A site that mixes exposed aromatic rings with hydroxyls and charges poses an awkward chemical problem: a binder has to cover the greasy parts without stranding polar groups away from water. Here the surface, built from helices and neighbouring loops, belongs to an Atopobium protein containing a Phage-Barnase-EndoU-ColicinE5/D-RelE like nuclease 3 domain. All the structures, and every verdict on whether binding rises, falls or holds, come from computation rather than measurement.

The target sequence: MSYSIDASGYLDLSKCYKGLGCDLFLASSLSKEFYFSELQNLIAWDGTHIINLQYESTWWHLVSRHEMGREKMNPLTHLDLERVKRLPLLKQVLLGNVAADVYKQTNKKGKIDVVQLVIDPKNENYLVLLGLVGNEYIIRSAYPSDSNYVNKVKKRSVFTSKIRP

The starting design, an 84-residue helical minibinder: QLEEFLRREGFSREERVLIRLLYRLYGDARLAARAVRRMSIEFIVAYLYEMIRNDPELREYYNSMSEEDKRIFRELRREYLRRQ

Predicted complex (target, then binder):
Amino acid sequence: MSYSIDASGYLDLSKCYKGLGCDLFLASSLSKEFYFSELQNLIAWDGTHIINLQYESTWWHLVSRHEMGREKMNPLTHLDLERVKRLPLLKQVLLGNVAADVYKQTNKKGKIDVVQLVIDPKNENYLVLLGLVGNEYIIRSAYPSDSNYVNKVKKRSVFTSKIRP
Amino acid sequence: QLEEFLRREGFSREERVLIRLLYRLYGDARLAARAVRRMSIEFIVAYLYEMIRNDPELREYYNSMSEEDKRIFRELRREYLRRQ
């Protein structure tokens, strides 16, 4: 099954719906195909290389809910469709093709994280978290977020720049 | 036919059992084959185990499979799901 992009710029999951529910196995398969076809060898908006994109574990981490810190590849218990459908948006945000505010923050281990924040009043806000490792990025997570969480991130982070595509 | 497709494409005995089960669910041999090539065996086995438990039509099909094919799936289940 080939992936396609819908009118909103999301991964088209319509072929995964049979009756009232989404087939999480098919959604996982489509997301993996998109990820390994489109989210490889990216240079970020600021010219920085992203170095962990080739790993299957990175794909799974990006599309799943890790509330208990478990890394089981089981779509019936862990797949997050809101993250899956936004994989094309993630690509565009990383490349700098989407307007975003950029912040820096220090995590609990004293390492620098970079946050790209997309404010979209017509859709949910979108947050991309990168770890700075030397002069390179690793992608940590990407997910939609509400105004309360966005405000929390802003309070603990330092604004550094604005991306204008 | 599915069996000619499976022989032509060079799938292992284990992969063929998984493709037969996926084919029963989706009616599409190329879709089932692509899934087996792209998804980990653990992923597919976990999914099919749940679907056999929750989908009466797939369960009936599974129960009608040869004893060899059922044994292969049980061995895959033990190998990949036992750590659960």

Substitutions are always in the binder, and each trial is built on and compared with the best design so far, the reference. At first that is the starting design, which has no reliable placement on the target.

Trial 1 is L25I/L31R/M39E, in helix 2, helix 3 and the loop after it, where no original contacts can be assigned. Following these substitutions, predicted binding is reduced. The binder still has no settled position, so I cannot say whether the two new charges are responsible.

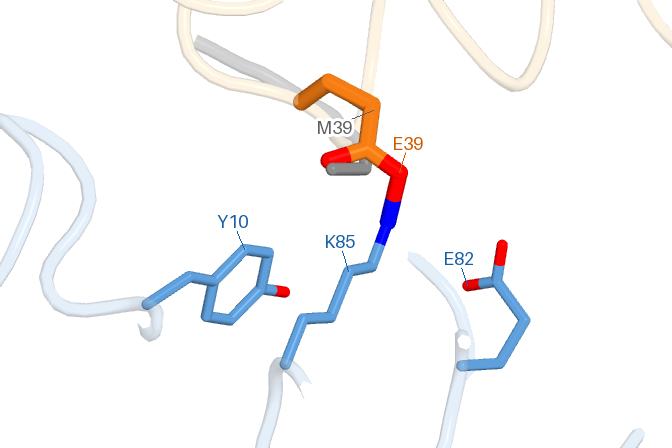
M39E with target Y10, E82 and K85, the old binder overlaid on the new pose; in close-ups the old side chain is gray, the new one orange and target residues blue. Only one of the repeated predictions is pictured each time, with dashes for its possible hydrogen bonds; the description keeps to bonds found in a majority of the models.

Trial 2, Y47F/E50Q, removes a hydroxyl and a charge from helix 4, neither with a known partner. With this pair, the binder is expected to bind less tightly. Its placement stays uncertain, leaving no contacts to explain the loss.

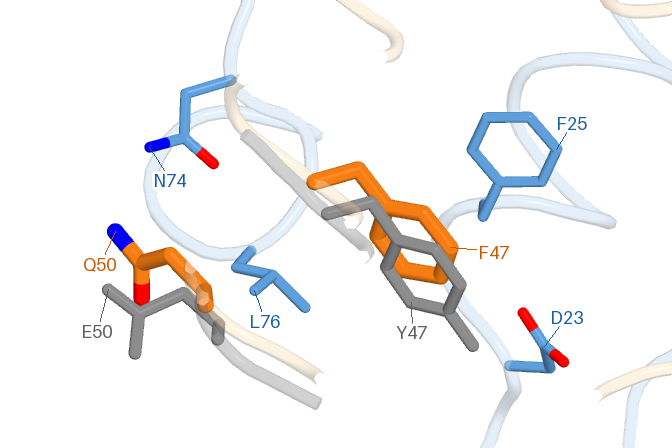
Y47F/E50Q with target D23, F25, N74 and L76.

Trial 3, M39Q/F43M/Y49K, replaces the loop methionine and two helix 4 aromatics, again with no established contacts. With these changes, modelled binding weakens. No dependable complex emerges, and the three effects cannot be separated.

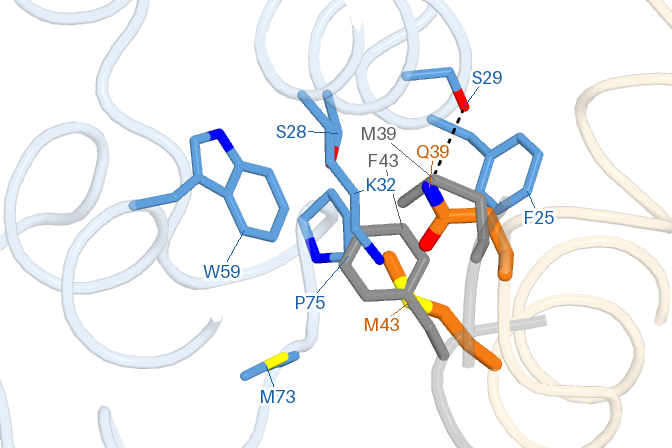
F43M and M39Q with target F25, S28, S29, K32, W59, M73 and P75.

Trial 4, S40D, puts a carboxylate in place of a loop serine whose partners are unknown. The S40D variant shows reduced predicted binding. The change is isolated, but without a trustworthy structure its cause is obscure.

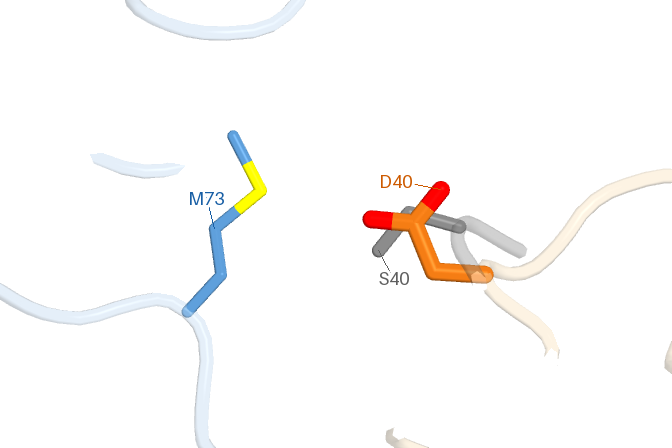
S40D with target M73.

Trial 5, A35D/M39W/F43M, alters helix 3, the loop and helix 4, all still without assigned contacts. My guess from the calculation is that it weakens binding. The binder again fails to settle, and the starting design remains the reference.

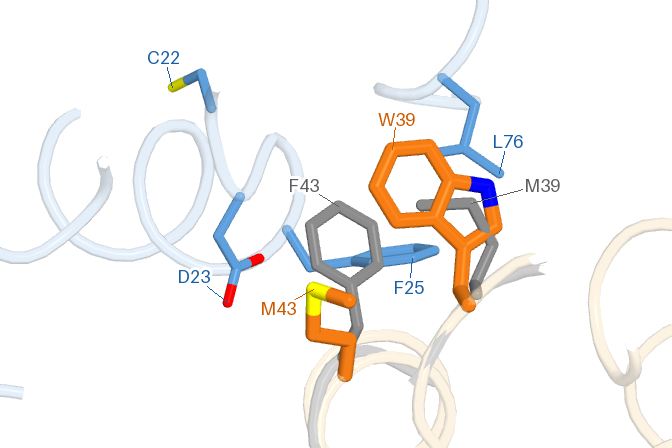
M39W and F43M with target C22, D23, F25 and L76, the old binder overlaid on the new pose.

Trial 6, R38I/M39Q/A46M, changes a helix 3 arginine, the loop methionine and a helix 4 alanine, none with a defined partner. Following these substitutions, predicted binding is greatly enhanced, and this becomes the reference.

There is now an interface to read. Binder I38 lies against target K32 and makes a backbone hydrogen bond to it; Q39 rests on target F25 and hydrogen-bonds to target S28 and S29; M46 meets target N74. Losing the arginine may remove repulsion from the lysine, and an amide can pair with serine hydroxyls far better than methionine can. Credit goes to the set, since M39Q in different company did not suffice in trial 3.

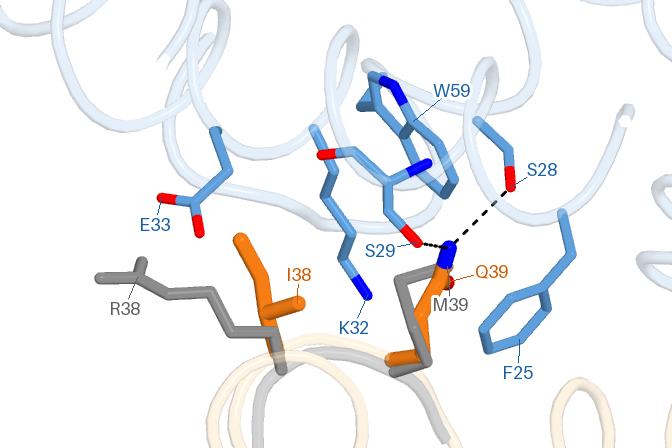
M39Q and R38I with target F25, S28, S29, K32, E33 and W59.

Trial 7, R83Q, neutralizes an arginine in the binder's tail that sits near the like charge of target K72. With R83Q, the binder is expected to bind about as tightly, so the reference stands. The glutamine finds no lasting partner. Presumably repulsion at an exposed chain end costs little to begin with.

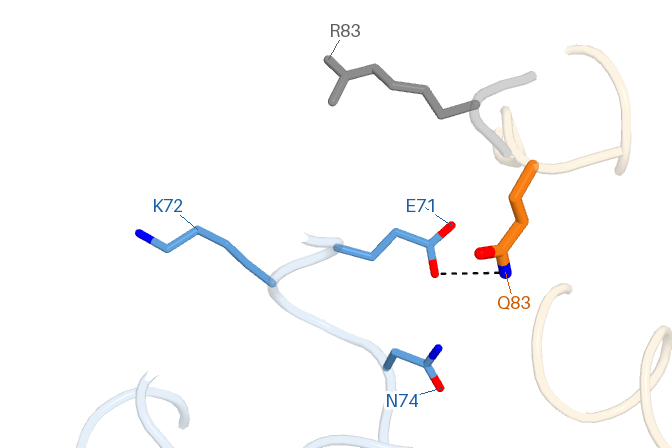
R83Q with target E71, K72 and N74.

Trial 8, F43Y, adds a hydroxyl to the helix 4 ring that lies on target P75. With F43Y, modelled binding weakens. The tyrosine touches target F25, P75 and L76 and hydrogen-bonds to target S28, but binder M46 moves from target N74 to L76, and binder Y47 loses target L76. The longer, rigid side chain may gain its contacts by disturbing its neighbours.

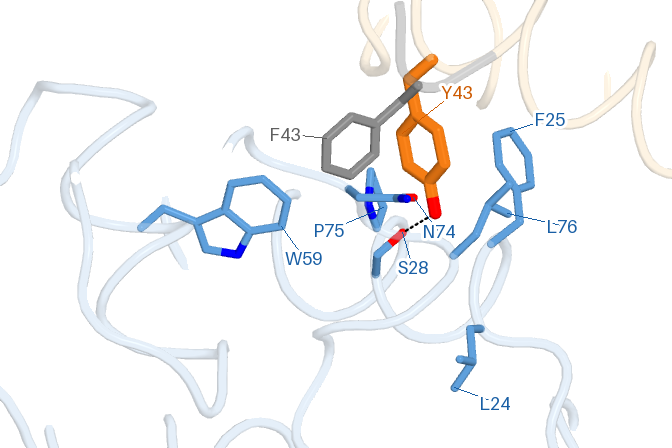
F43Y with target L24, F25, S28, W59, N74, P75 and L76.

Trial 9, I38N/Q39N, replaces the isoleucine on target K32 and the glutamine spanning target F25, S28 and S29. This variant shows sharply reduced predicted binding and no longer docks reliably. Asparagine offers little nonpolar surface at 38 and is one methylene shorter at 39, perhaps too short to reach both serines. Either could be responsible.

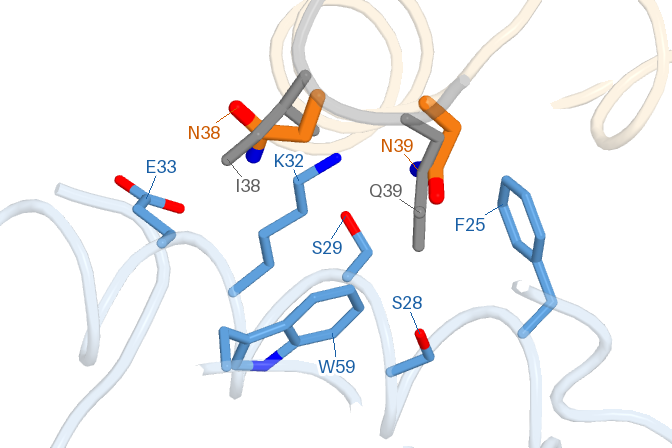
Q39N and I38N with target F25, S28, S29, K32, E33 and W59.

Trial 10, F43M, exchanges the ring on target P75 for a flexible thioether chain. My guess from the model is that F43M strengthens binding, and it joins the reference. The methionine keeps target P75 and adds target M73, suggesting that a pliable nonpolar chain fits this loop better than either aromatic. The same substitution was in trials 3 and 5, where the other changes and the unsettled binding mode may have masked its value.

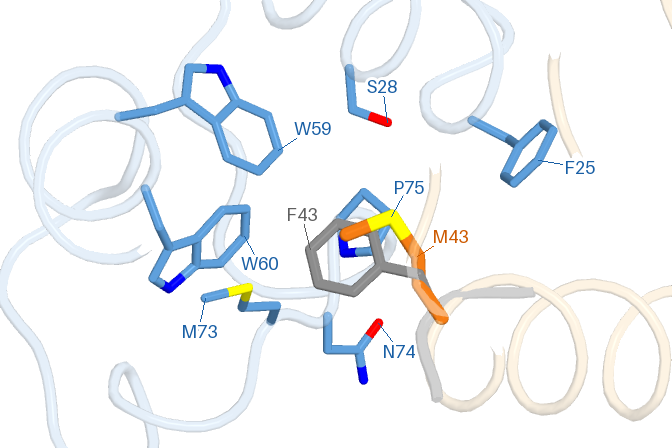
F43M with target F25, S28, W59, W60, M73, N74 and P75.

Trial 11, L31E/Q39V, changes the helix 3 leucine touching target L26 and the glutamine that contacts target F25 and both serines. Following the pair, predicted binding is greatly reduced, and the placement becomes uncertain. Valine cannot make the side-chain hydrogen bonds, and glutamate would put a charge against a leucine; I cannot apportion the damage.

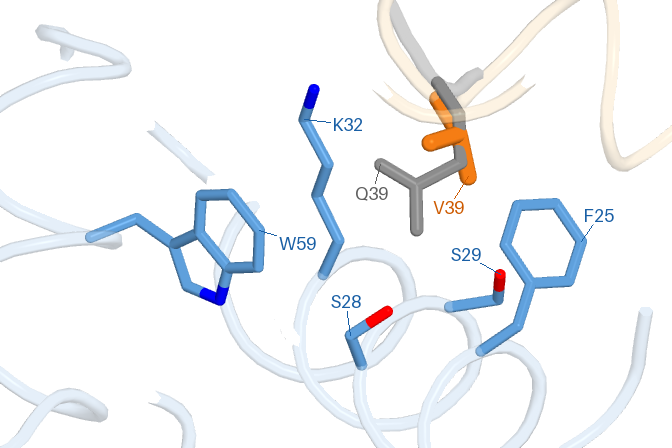
Q39V with target F25, S28, S29, K32 and W59, the variant overlaid on the earlier design's pose.

Trial 12, I44V/E50M, alters two helix 4 residues, which touch target F25 and L76 respectively. With both, the binder is expected to bind about as tightly, and neither is kept. V44 still meets target F25, while M50 has no persistent contact. Nearby, binder Q39 gains a hydrogen bond to the backbone of target F25, and M43 loses target M73. Valine may preserve the useful branched shape, though offsetting effects are possible.

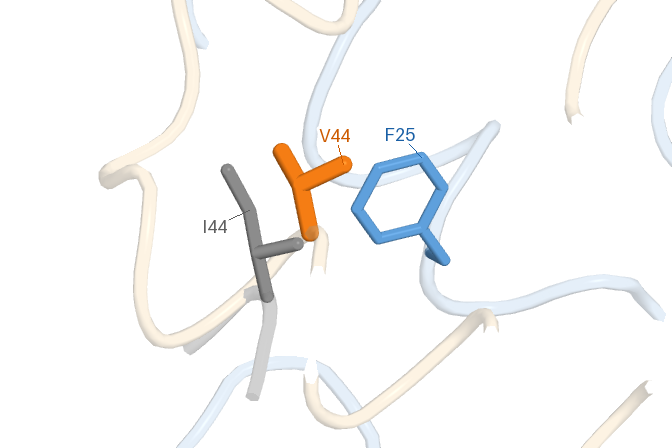
I44V with target F25.

Trial 13, M43R, puts a positive charge in place of the methionine on target M73 and P75. With M43R, modelled binding weakens severely. The arginine lies instead against target W59 and W60. Binder Y47 gains a hydrogen bond to target D23 and M46 reaches target P75, while I38 loses target E33 and E50 loses target L76. Arginine can stack on tryptophan, but here that probably fails to repay taking a charge out of water without an acidic partner.

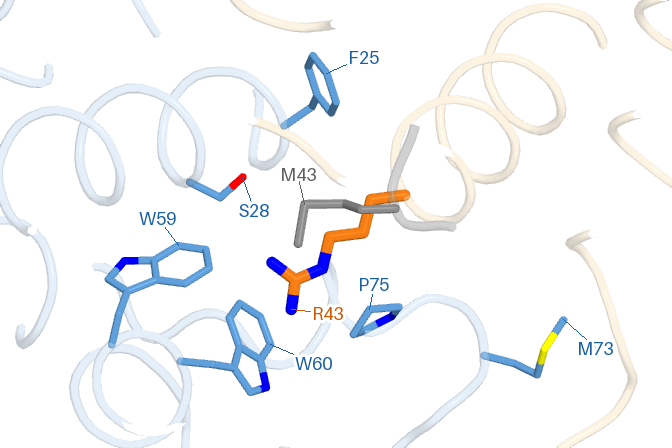
M43R with target F25, S28, W59, W60, M73 and P75.

Trial 14, L22F/I44A/Y47N, changes one residue in helix 2 and two in helix 4. All three touch target F25, and Y47 also touches target L76. The variant shows much poorer predicted binding, with no dependable docking. Enlarging one side chain while shrinking two probably spoils the enclosure around the target's ring, though no single substitution can be blamed.

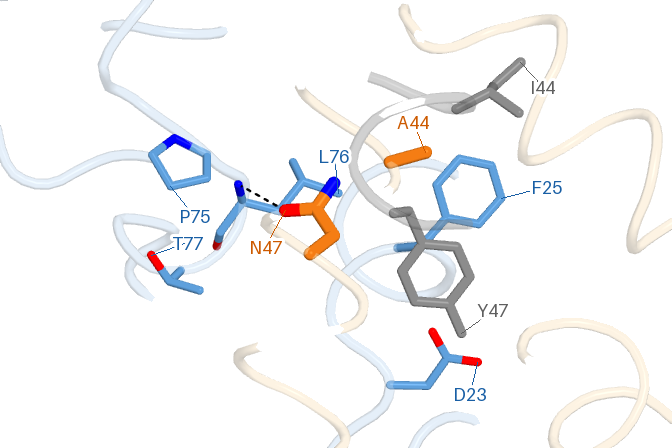
Y47N and I44A with target D23, F25, P75, L76 and T77.

Trial 15, I38L/M43R, pairs the arginine, replacing the methionine on target M73 and P75, with an isomer swap at 38. In this reference I38 touches target S29 and E33 and keeps its backbone bond to target K32. My guess from the calculation is that the pair greatly weakens binding. The complex is no longer well defined, but M43R alone was already very costly, so this says little about leucine.

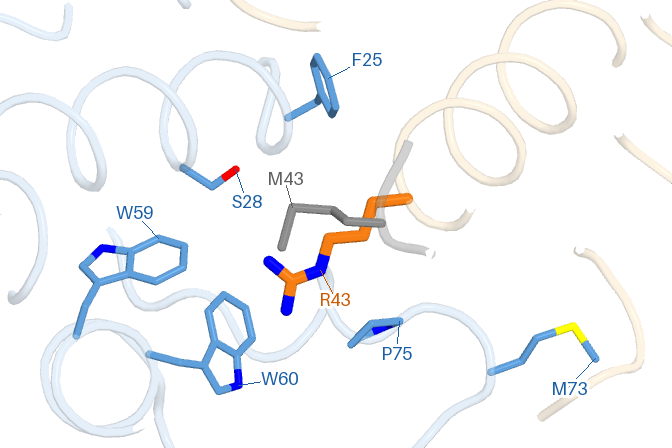
M43R with target F25, S28, W59, W60, M73 and P75.

Trial 16, A35I/Y47F, enlarges a helix 3 alanine touching target F25 and removes the hydroxyl from the tyrosine on target F25 and L76. Following these substitutions, predicted binding is enhanced, and both enter the reference.

I35 and F47 each contact target F25, as does binder M43 now, while F47 gives up target L76. Binder R34 trades target M1 for E33, which I38 releases. A fuller, more nonpolar collar around the target's ring is the likely benefit. Neither substitution is isolated, and Y47F belonged to a losing pair in trial 2, before the binder had a defined position.

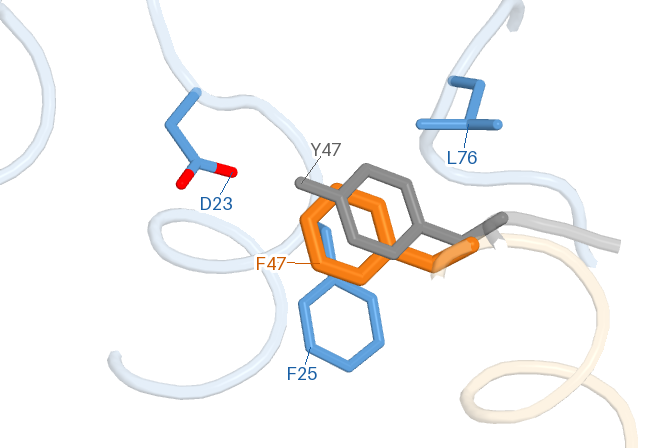
Y47F with target D23, F25 and L76.

Trial 17, Q39F/I44T, replaces two residues on target F25, including the glutamine bonded to target S28 and S29. With these, the binder is expected to bind far less tightly. It adopts a different orientation, with F39 against target W59, W60, M68, P75 and L76, and T44 without a stable partner. Losing the serine hydrogen bonds and making 44 more polar may together undo the original arrangement, and the new hydrophobic contacts apparently do not compensate.

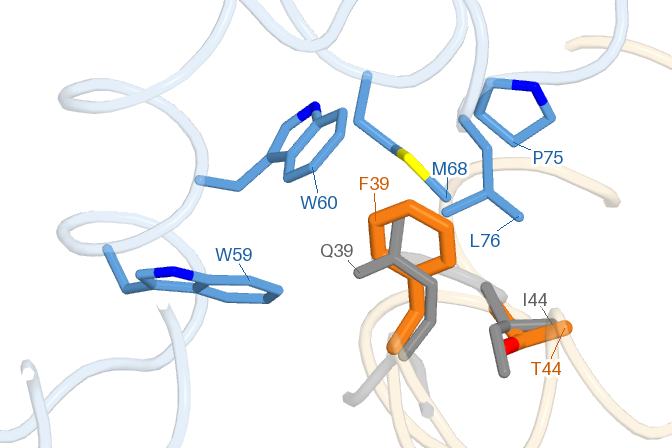
Q39F/I44T with target W59, W60, M68, P75 and L76, the old binder overlaid on the new pose.

Trial 18, I44L, moves the branch point of a side chain resting on target F25. With I44L, modelled binding weakens. The leucine only grazes the ring, although binder I38 regains target E33. Since valine kept this contact, I infer that branching close to the backbone matters more than bulk here.

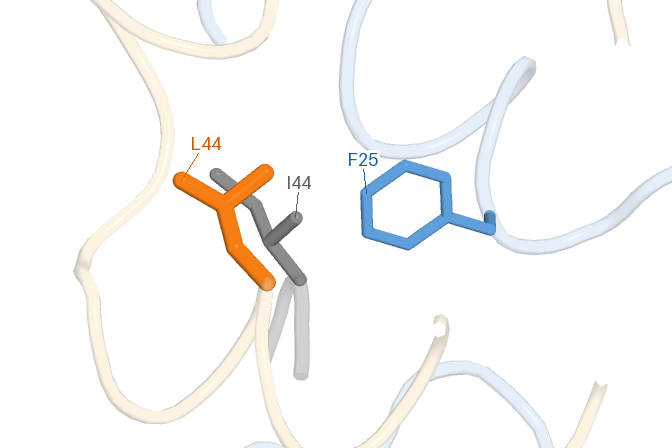
I44L with target F25.

The best design overall is that of trial 16, carrying A35I/R38I/M39Q/F43M/A46M/Y47F. It has a confidently modelled interface and is predicted to bind far better than the start.

Its sequence: QLEEFLRREGFSREERVLIRLLYRLYGDARLAARIVRIQSIEMIVMFLYEMIRNDPELREYYNSMSEEDKRIFRELRREYLRRQ

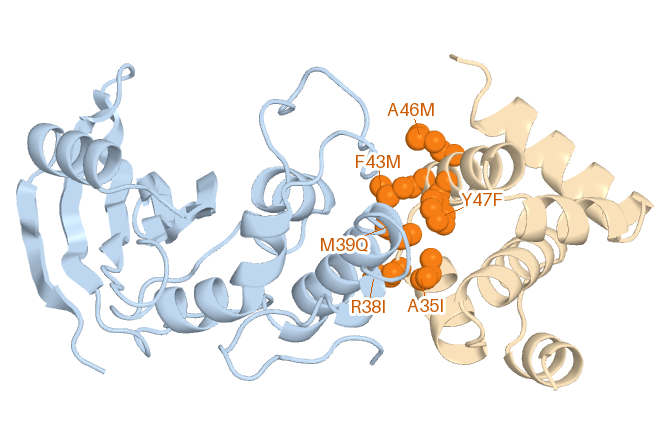
The whole final complex, target pale blue and binder pale orange, with side chains that differ from the start as orange spheres.

The predictions favor a binder that surrounds target F25 with closely fitted nonpolar side chains: isoleucine at 35, flexible methionine at 43, a β-branched hydrophobe at 44 and phenylalanine at 47. Beside them they favor glutamine at 39, touching the ring while hydrogen-bonding to target S28 and S29, and isoleucine at 38, against target K32 and F36 with a backbone bond to the lysine. At the rim, binder L31 and Y26 cover target L26, Y26 hydrogen-bonds to target D23, and R34 forms a salt bridge with target E33, although Y26 and R34 were never varied.

The clearest things the predictions disfavor are arginine or tyrosine at 43 and leucine at 44. Every replacement of Q39 also fares badly, as do alanine and threonine at 44, though always alongside other substitutions. Neutralizing the tail arginine offers no computed gain, and extra contacts appear to be of little use when they disturb the fit around target F25 and its neighbouring serines.